# Side-chain replacements in a minibinder for Enterocin A Immunity

The target was the Enterocin A Immunity protein.

Target sequence: MGIQNEICTDLLDELNIVKDSDETIMTLKVKNAINEIINRRSYPSHFTNDDIERDLKKLYSNIHDLALYDYNQIGAEGQTSHSSNGTSRTWKDREDCLKGVFAWAGF

Starting binder: SIKEIIKEKGVDVETFQTKLVKASDEEIAAALDMEPDSNYYSNLVEKVEKNPELLDKVLKVLQ

The two are predicted to dock like this:
């Protein structure tokens, strides 16, 4: 999928990632972000892969930010804060990556 | 419903959905006087259901 490669390349460049094991981890985070967004979008069943990818290109920032967020959370899993204190990362910060990602059209 | 409004204009619903996904979000949002963000599709449905004549503006952008 072209959007997957584009985002992965961009993130590797942004973070200067050159180690093969870290590239593999980033690729997985991008794939998982795409899958989560596809699930939330609930595309019409007649959409082709091209139709879906066209819509995913419109969601570049959501995919990019979600993959980056999950990549940066390595070693910090389960730090979803149960306090609303602003001194720690919260569940709200991850959901900000998914802002506006609802079912595609609702009809 | 928006499906019925689309059908009344002589447009196939699946064709409309396919054209909408190909369209410029900015042009559609401007036609409906709304912000071009990732949830604009839900806003589009709501606006057209309340004001069916707005569908004509959307169809003009779609071709």
């Amino acid at each position: 999928m072209g959007i997957q490669n584009e985002i992965c390349t961009d993130l590797l460049d942004e973070l200067n990632i050159v180690k093969d094991s870290d590239e593999t981890i980033m690729t997985l985070k991008v794939k998982n972000a795409i899958n989560e967004i596809i699930n939330r979008r609930s595309y019409p069943s007649h959409f082709t892969n091209d139709d879906i990818e066209r819509d995913l290109k419109k969601l570049y920032s959501n995919i990019h930010d979600l993959a980056l967020y999950d990549y940066n959370q390595i070693g910090a899993e389960g730090q979803t804060s149960h306090s609303s204190n602003g001194t720690s990362r919260t569940w709200k910060d991850r959901e900000d990556c998914l802002k506006g990602v609802f079912a595609w059209a609702g009809f | 419903s928006i499906k019925e409004i689309i059908k009344e204009k002589g447009v196939d619903v699946e064709t409309f959905q396919t054209k909408l996904v190909k369209a410029s979000d900015e042009e559609i949002a401007a036609a409906l006087d709304m912000e071009p963000d990732s949830n604009y599709y839900s806003n589009l449905v709501e606006k057209v259901e309340k004001n069916p004549e707005l569908l004509d503006k959307v169809l003009k952008v779609l071709q």

All structures and outcomes here were computed, so the verdicts reflect predicted interface scores rather than measured affinities.

## E14D and D25S

The candidate carrying E14D and D25S was predicted to bind more tightly than the starting design. In binder helix 2, Glu14 had rested against target His46, whereas the shorter Asp14 hydrogen-bonded to target Trp104. In helix 3, Ser25 still touched target Lys58 but gave up the salt bridge made by Asp25.

The pose shifted too: binder Tyr41 reached target Phe102, while binder Gln17 left target Pro44 and Phe47, and binder Leu20 left Trp104. Neither replacement could be credited alone, and both entered the baseline.

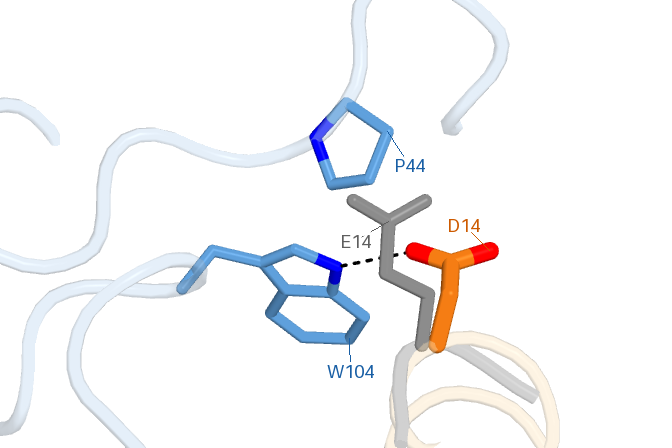
E14D near target Pro44 and Trp104, with the old binder overlaid on the new pose, the old side chain gray, the new one orange and target residues blue. These views use one predicted model apiece and draw its polar contacts as dashes; the description keeps to bonds found in a majority of the models.

## T18L and D37N

T18L with D37N was predicted to weaken binding greatly. Binder Thr18, in helix 2, had grazed target Phe47 and Trp104, and loop residue Asp37 had brushed target Ser61. The candidate could not be placed reliably, a result those faint contacts did not explain.

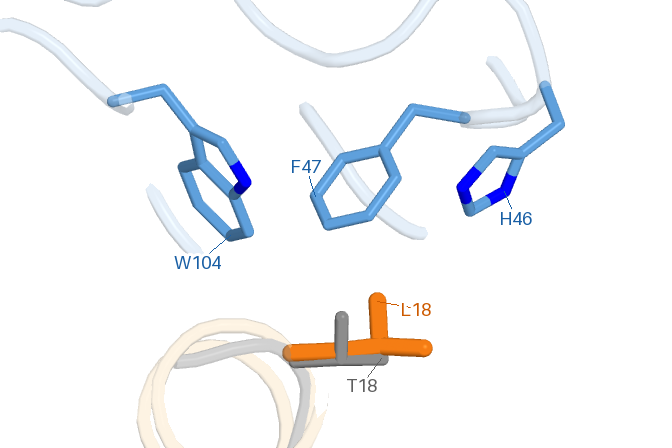
T18L overlaid on the earlier pose beside target His46, Phe47 and Trp104.

## Q17V and A23Y

Combining Q17V and A23Y was far inferior by the score. Binder Gln17, in helix 2, had lain against target Trp104 and Phe107 and hydrogen-bonded to the Trp104 backbone, a bond valine's side chain cannot make. Loop residue Ala23 had bonded to target Lys58 through its backbone, which a bulky tyrosine might disturb. The resulting pose was uncertain.

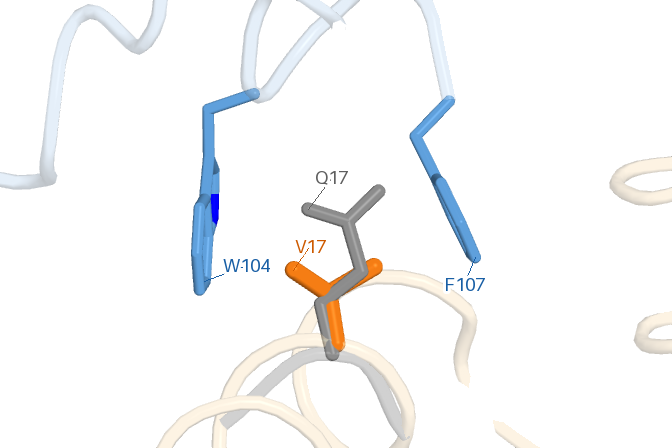
Q17V overlaid on the earlier pose beside target Trp104 and Phe107.

## K3W and A23Y

With K3W and A23Y, the binder was predicted to bind much more weakly. Tryptophan in helix 1 replaced a flexible lysine that had hydrogen-bonded to the backbone of target Ala105. Again no dependable pose emerged. The recurrence of binder Tyr23 cast suspicion on it, although it was never tested alone.

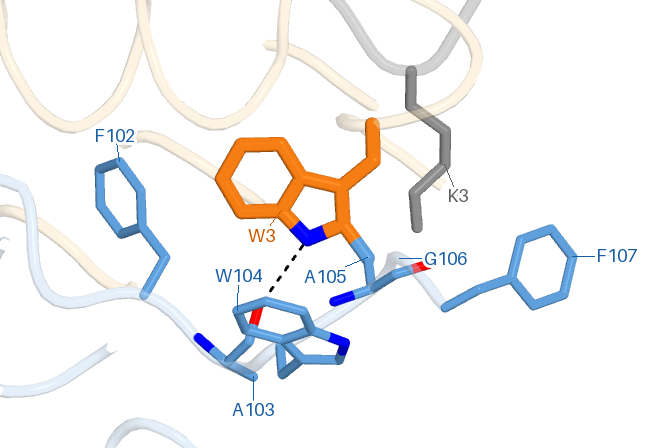
K3W alongside target residues Phe102 through Phe107.

## S42A and E49M

S42A and E49M together were predicted to strengthen binding greatly. Both lay in binder helix 4. Ala42 touched target Lys99 as serine had, and neither Glu49 nor Met49 made a lasting target contact. Elsewhere, the backbone of binder Asn39 gained a hydrogen bond to target Ser61.

Alanine favors helices more than serine does, so a steadier helix 4 was one possible explanation, but the contacts did little to account for so large a gain. This candidate became the baseline.

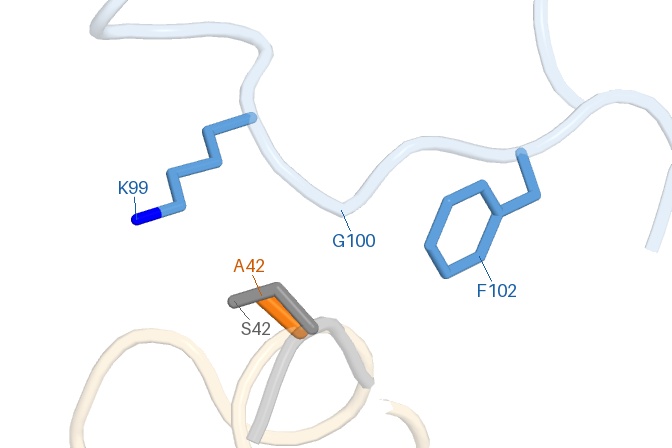
S42A near target Lys99, Gly100 and Phe102.

## S38E and Y40Q

The S38E and Y40Q candidate was far inferior to the new baseline by the score. In a binder loop, Ser38 had skimmed target Ser61, and Glu38 only skimmed Ser61 and Lys58. In helix 4, Tyr40 had leaned on Lys58, but Gln40 found no steady partner. An aromatic ring can cover lysine's hydrocarbon stem, so its loss may have mattered.

Binder Val21 gained contact with target Asp51, but binder Ser25 left Lys58, and binder Lys3 lost its bond to target Ala105.

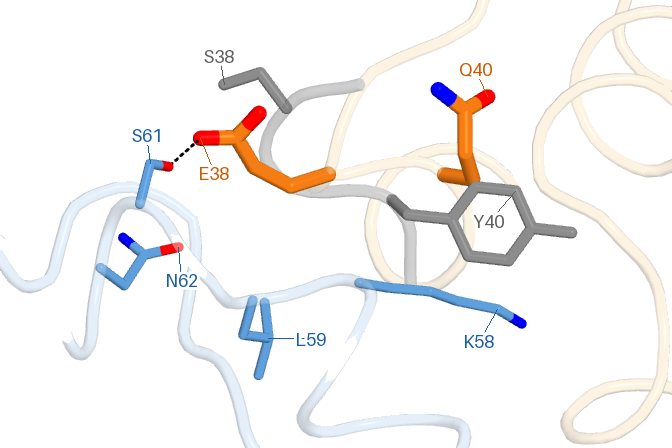
S38E and Y40Q near target Lys58, Leu59, Ser61 and Asn62, with the old binder overlaid on the new pose.

## V21E and V45Y

Introducing V21E and V45Y was predicted to weaken binding sharply. Binder Val21, in helix 2, had nestled against target Phe47, Asp55 and Trp104, with its backbone bonded to Lys58. Glutamate there would bring negative charge beside an aspartate and two rings. Val45, in helix 4, had met target Phe102 and Phe107, where tyrosine may have been too large. No reliable pose was available to check either idea.

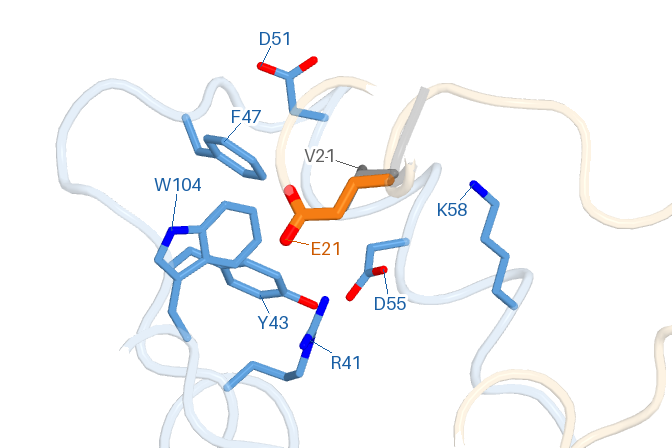
V21E overlaid on the earlier pose near target Phe47, Asp51, Asp55, Lys58 and Trp104.

## A23L and Y41H

A23L plus Y41H gave a candidate predicted to bind far more weakly. Binder Tyr41, in helix 4, had hydrogen-bonded to target Asp55 while contacting Lys58, Leu59 and Phe102. The shorter histidine probably could not do both jobs. Leucine also enlarged loop position 23 beside Lys58, and the binder's placement became doubtful.

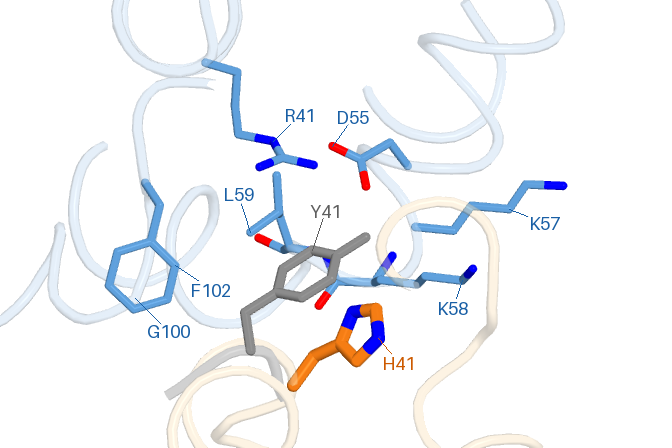
Y41H overlaid on the earlier pose near target Asp55, Lys58, Leu59 and Phe102.

## Y41W and V45D

By the score, Y41W with V45D was greatly inferior. Tryptophan kept binder position 41 aromatic but lacked the hydroxyl suited to target Asp55. One helical turn along, aspartate introduced charge where valine had met two target phenylalanines. Either could have accounted for the unresolved pose.

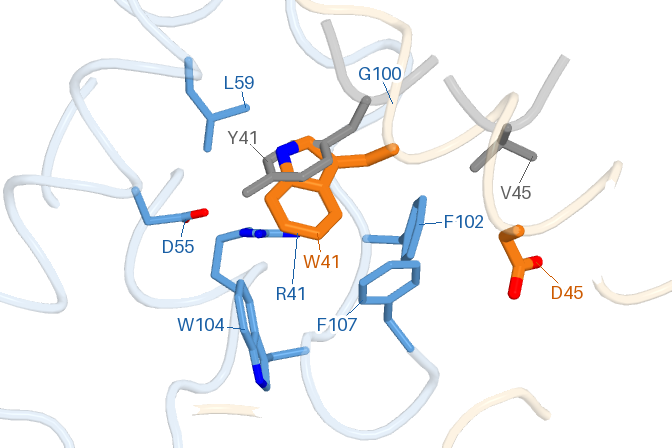
Y41W and V45D near target Asp55, Leu59, Phe102 and Phe107.

## Q17I and T18D

The neighboring replacements Q17I and T18D were predicted to weaken binding severely. Isoleucine removed the binder amide that had bonded to the target Trp104 backbone, while aspartate added charge near target Phe47 and Trp104. Both plausibly suited this aromatic patch poorly, though the pose was too uncertain to show it.

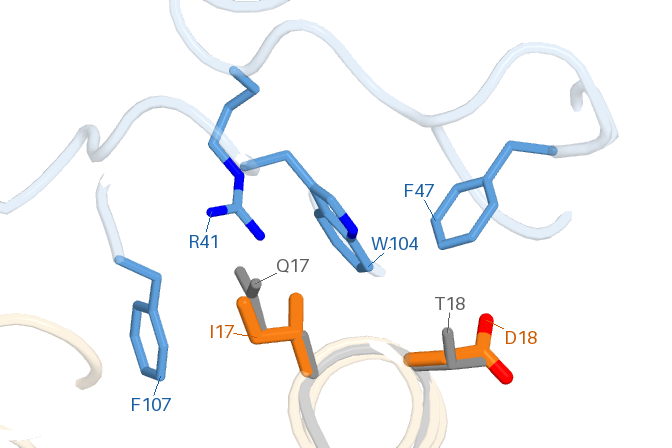
Q17I and T18D overlaid on the earlier pose near target Arg41, Phe47, Trp104 and Phe107.

## L20I and A42V

L20I and A42V left predicted binding essentially unchanged. In binder helix 2, Ile20 retained leucine's hydrogen bond to target Lys58, which used the backbone and needed no particular side chain. Val42 still touched target Lys99.

Binder Thr18 gained contact with target Phe47, binder Tyr41 with target Arg41, and binder Lys22 formed a salt bridge with target Asp51. These extra contacts brought no clear advantage, and the baseline was retained.

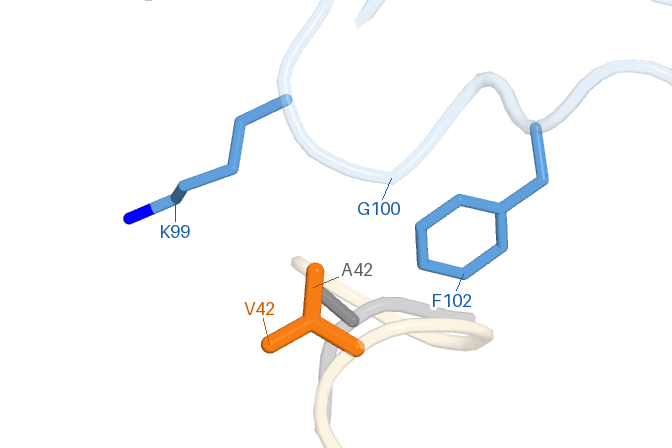
A42V near target Lys99, Gly100 and Phe102.

## Q17S and S38D

The candidate with Q17S and S38D was predicted to bind much more weakly. Serine kept binder position 17 polar but was probably too short to span target Trp104 and Phe107. Aspartate added charge at a loop position only lightly touching target Ser61. The modelling did not settle on a pose.

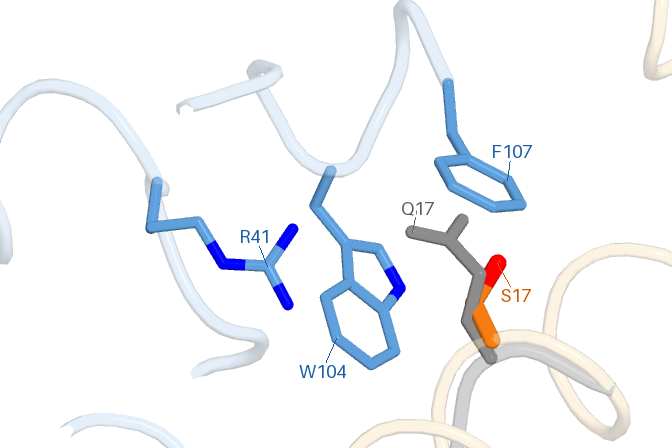
Q17S overlaid on the earlier pose near target Arg41, Trp104 and Phe107.

## F16L and S25G

F16L paired with S25G proved far inferior by the score. Binder Phe16, in helix 2, had rested on target Phe107, and leucine offered no ring for that pairing. Glycine removed the serine side chain beside target Lys58 and may have loosened helix 3. The new arrangement remained uncertain.

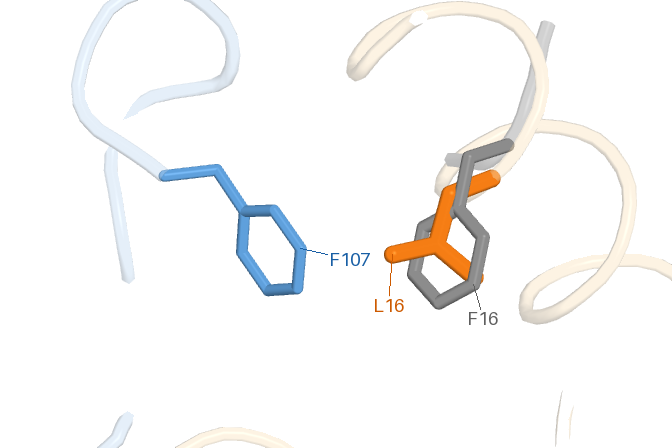
F16L overlaid on the earlier pose beside target Phe107.

## I6W and Q17W

A large loss of binding was predicted for I6W with Q17W. Binder Ile6, in helix 1, had only grazed target Phe107, which Gln17 also contacted. Two tryptophans may have crowded this region while sacrificing glutamine's hydrogen bond. No trustworthy pose resulted.

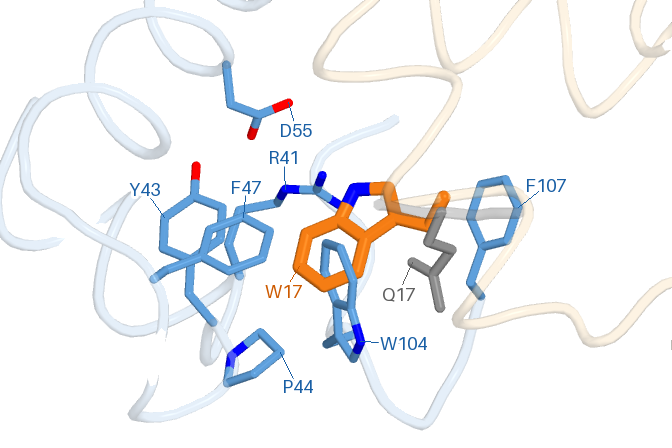
Q17W overlaid on the earlier pose near target Phe47, Trp104 and Phe107.

## L20Q and K22F

With L20Q and K22F, predicted binding was far weaker. Glutamine could still supply the backbone bond to target Lys58, but binder position 20 may have needed a nonpolar side chain, as leucine and isoleucine both were. Phenylalanine replaced a helix 2 lysine at the edge of the target's charged Asp51, Arg54 and Lys58. The candidate had no well-defined placement.

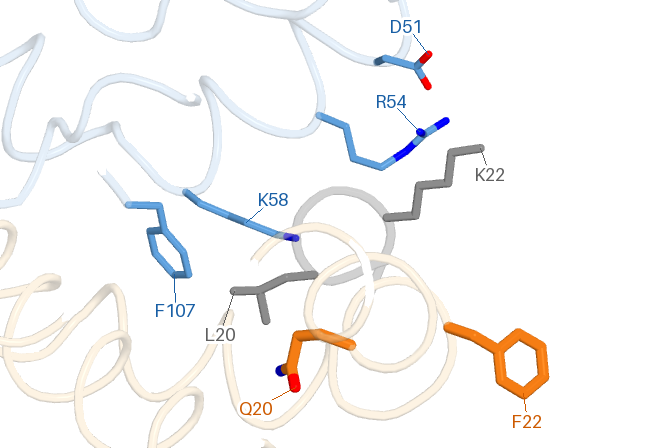
L20Q and K22F overlaid on the earlier pose near target Asp51, Arg54, Lys58 and Phe107.

## F16Q and V45L

F16Q and V45L were jointly predicted to weaken binding greatly. Both binder positions had touched target Phe107. Glutamine removed a ring, and leucine lengthened a compact side chain that also met target Phe102. With the pose unresolved, the mild-looking V45L could be neither blamed nor cleared.

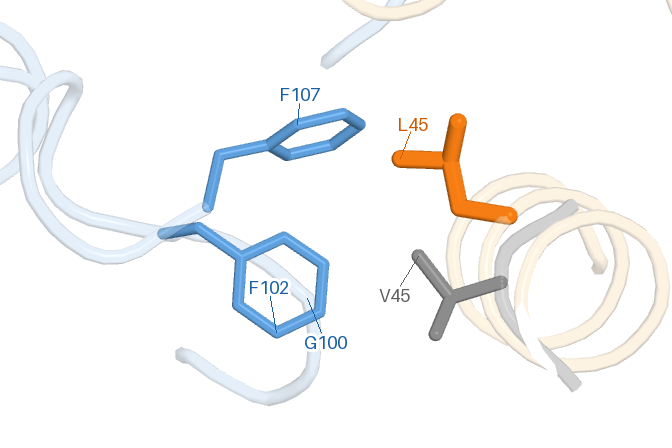
V45L overlaid on the earlier pose near target Gly100, Phe102 and Phe107.

## I2W and T18V

The I2W and T18V candidate was much inferior by the score. Binder Ile2, in helix 1, had lain against target Phe107, where tryptophan may have fitted poorly. Valine preserved the shape of binder Thr18 near target Phe47 and Trp104 but dropped its hydroxyl. The docking was unreliable.

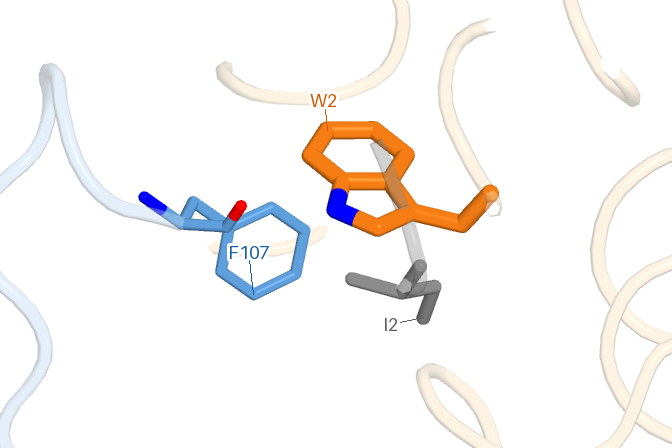
I2W overlaid on the earlier pose beside target Phe107.

## I2P and Y40A

I2P together with Y40A was predicted to bind far more weakly. Proline shortened the binder side chain facing target Phe107, and alanine removed the ring beside target Lys58. Lost packing at either site might explain why no convincing pose was found.

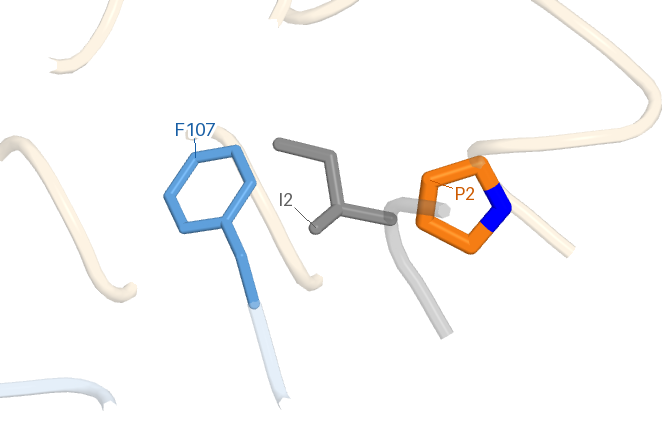
I2P overlaid on the earlier pose beside target Phe107.

## Y41M and V45T

Making Y41M and V45T produced a steep fall in predicted binding. Methionine lacked both the ring of binder Tyr41 and its hydroxyl for target Asp55. Threonine matched valine's shape but added polarity toward target Phe102 and Phe107. The pose was again indeterminate, leaving the two effects unseparated.

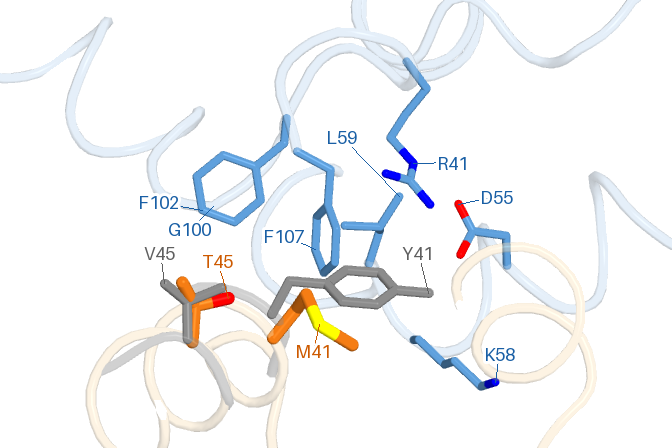
Y41M and V45T overlaid on the earlier pose near target Asp55, Lys58, Leu59, Phe102 and Phe107.

## The design with E14D, D25S, S42A and E49M

The best design carried these four replacements. It was predicted to bind far more tightly than the start, and its interface was modelled with confidence.

Final binder: SIKEIIKEKGVDVDTFQTKLVKASSEEIAAALDMEPDSNYYANLVEKVMKNPELLDKVLKVLQ

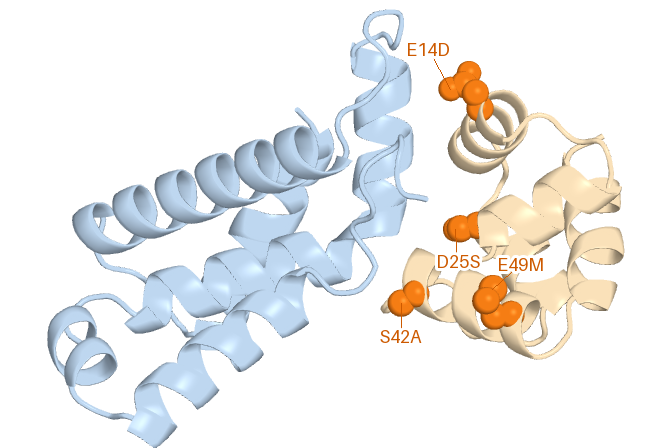
The whole final complex, with the target pale blue, the binder pale orange and side chains differing from the start as orange spheres.

## What the target asks of a binder

The predictions favored nonpolar cover for the target's aromatic residues: binder Ile2, Phe16 and Val45 around Phe107, Val45 also against Phe102, and Val21 against Phe47 and Trp104. They also favored side chains that combined packing with a hydrogen bond, namely binder Gln17 at target Trp104 and binder Tyr41 at target Asp55. Binder Asp14 and Lys3 added bonds to target Trp104 and Ala105.

Target Lys58 was held by the binder backbone at positions 20, 21 and 23, flanked by Ser25 and the Tyr40 ring, and the preferred design did without the original salt bridge there. Small side chains suited binder position 42, beside target Lys99.

The predictions argued against bulk at binder positions 2, 17 and 23, negative charge at 21 or 45, and losing the rings at 16, 40 or 41. Because every candidate paired two replacements, these preferences remain inferences for any single position.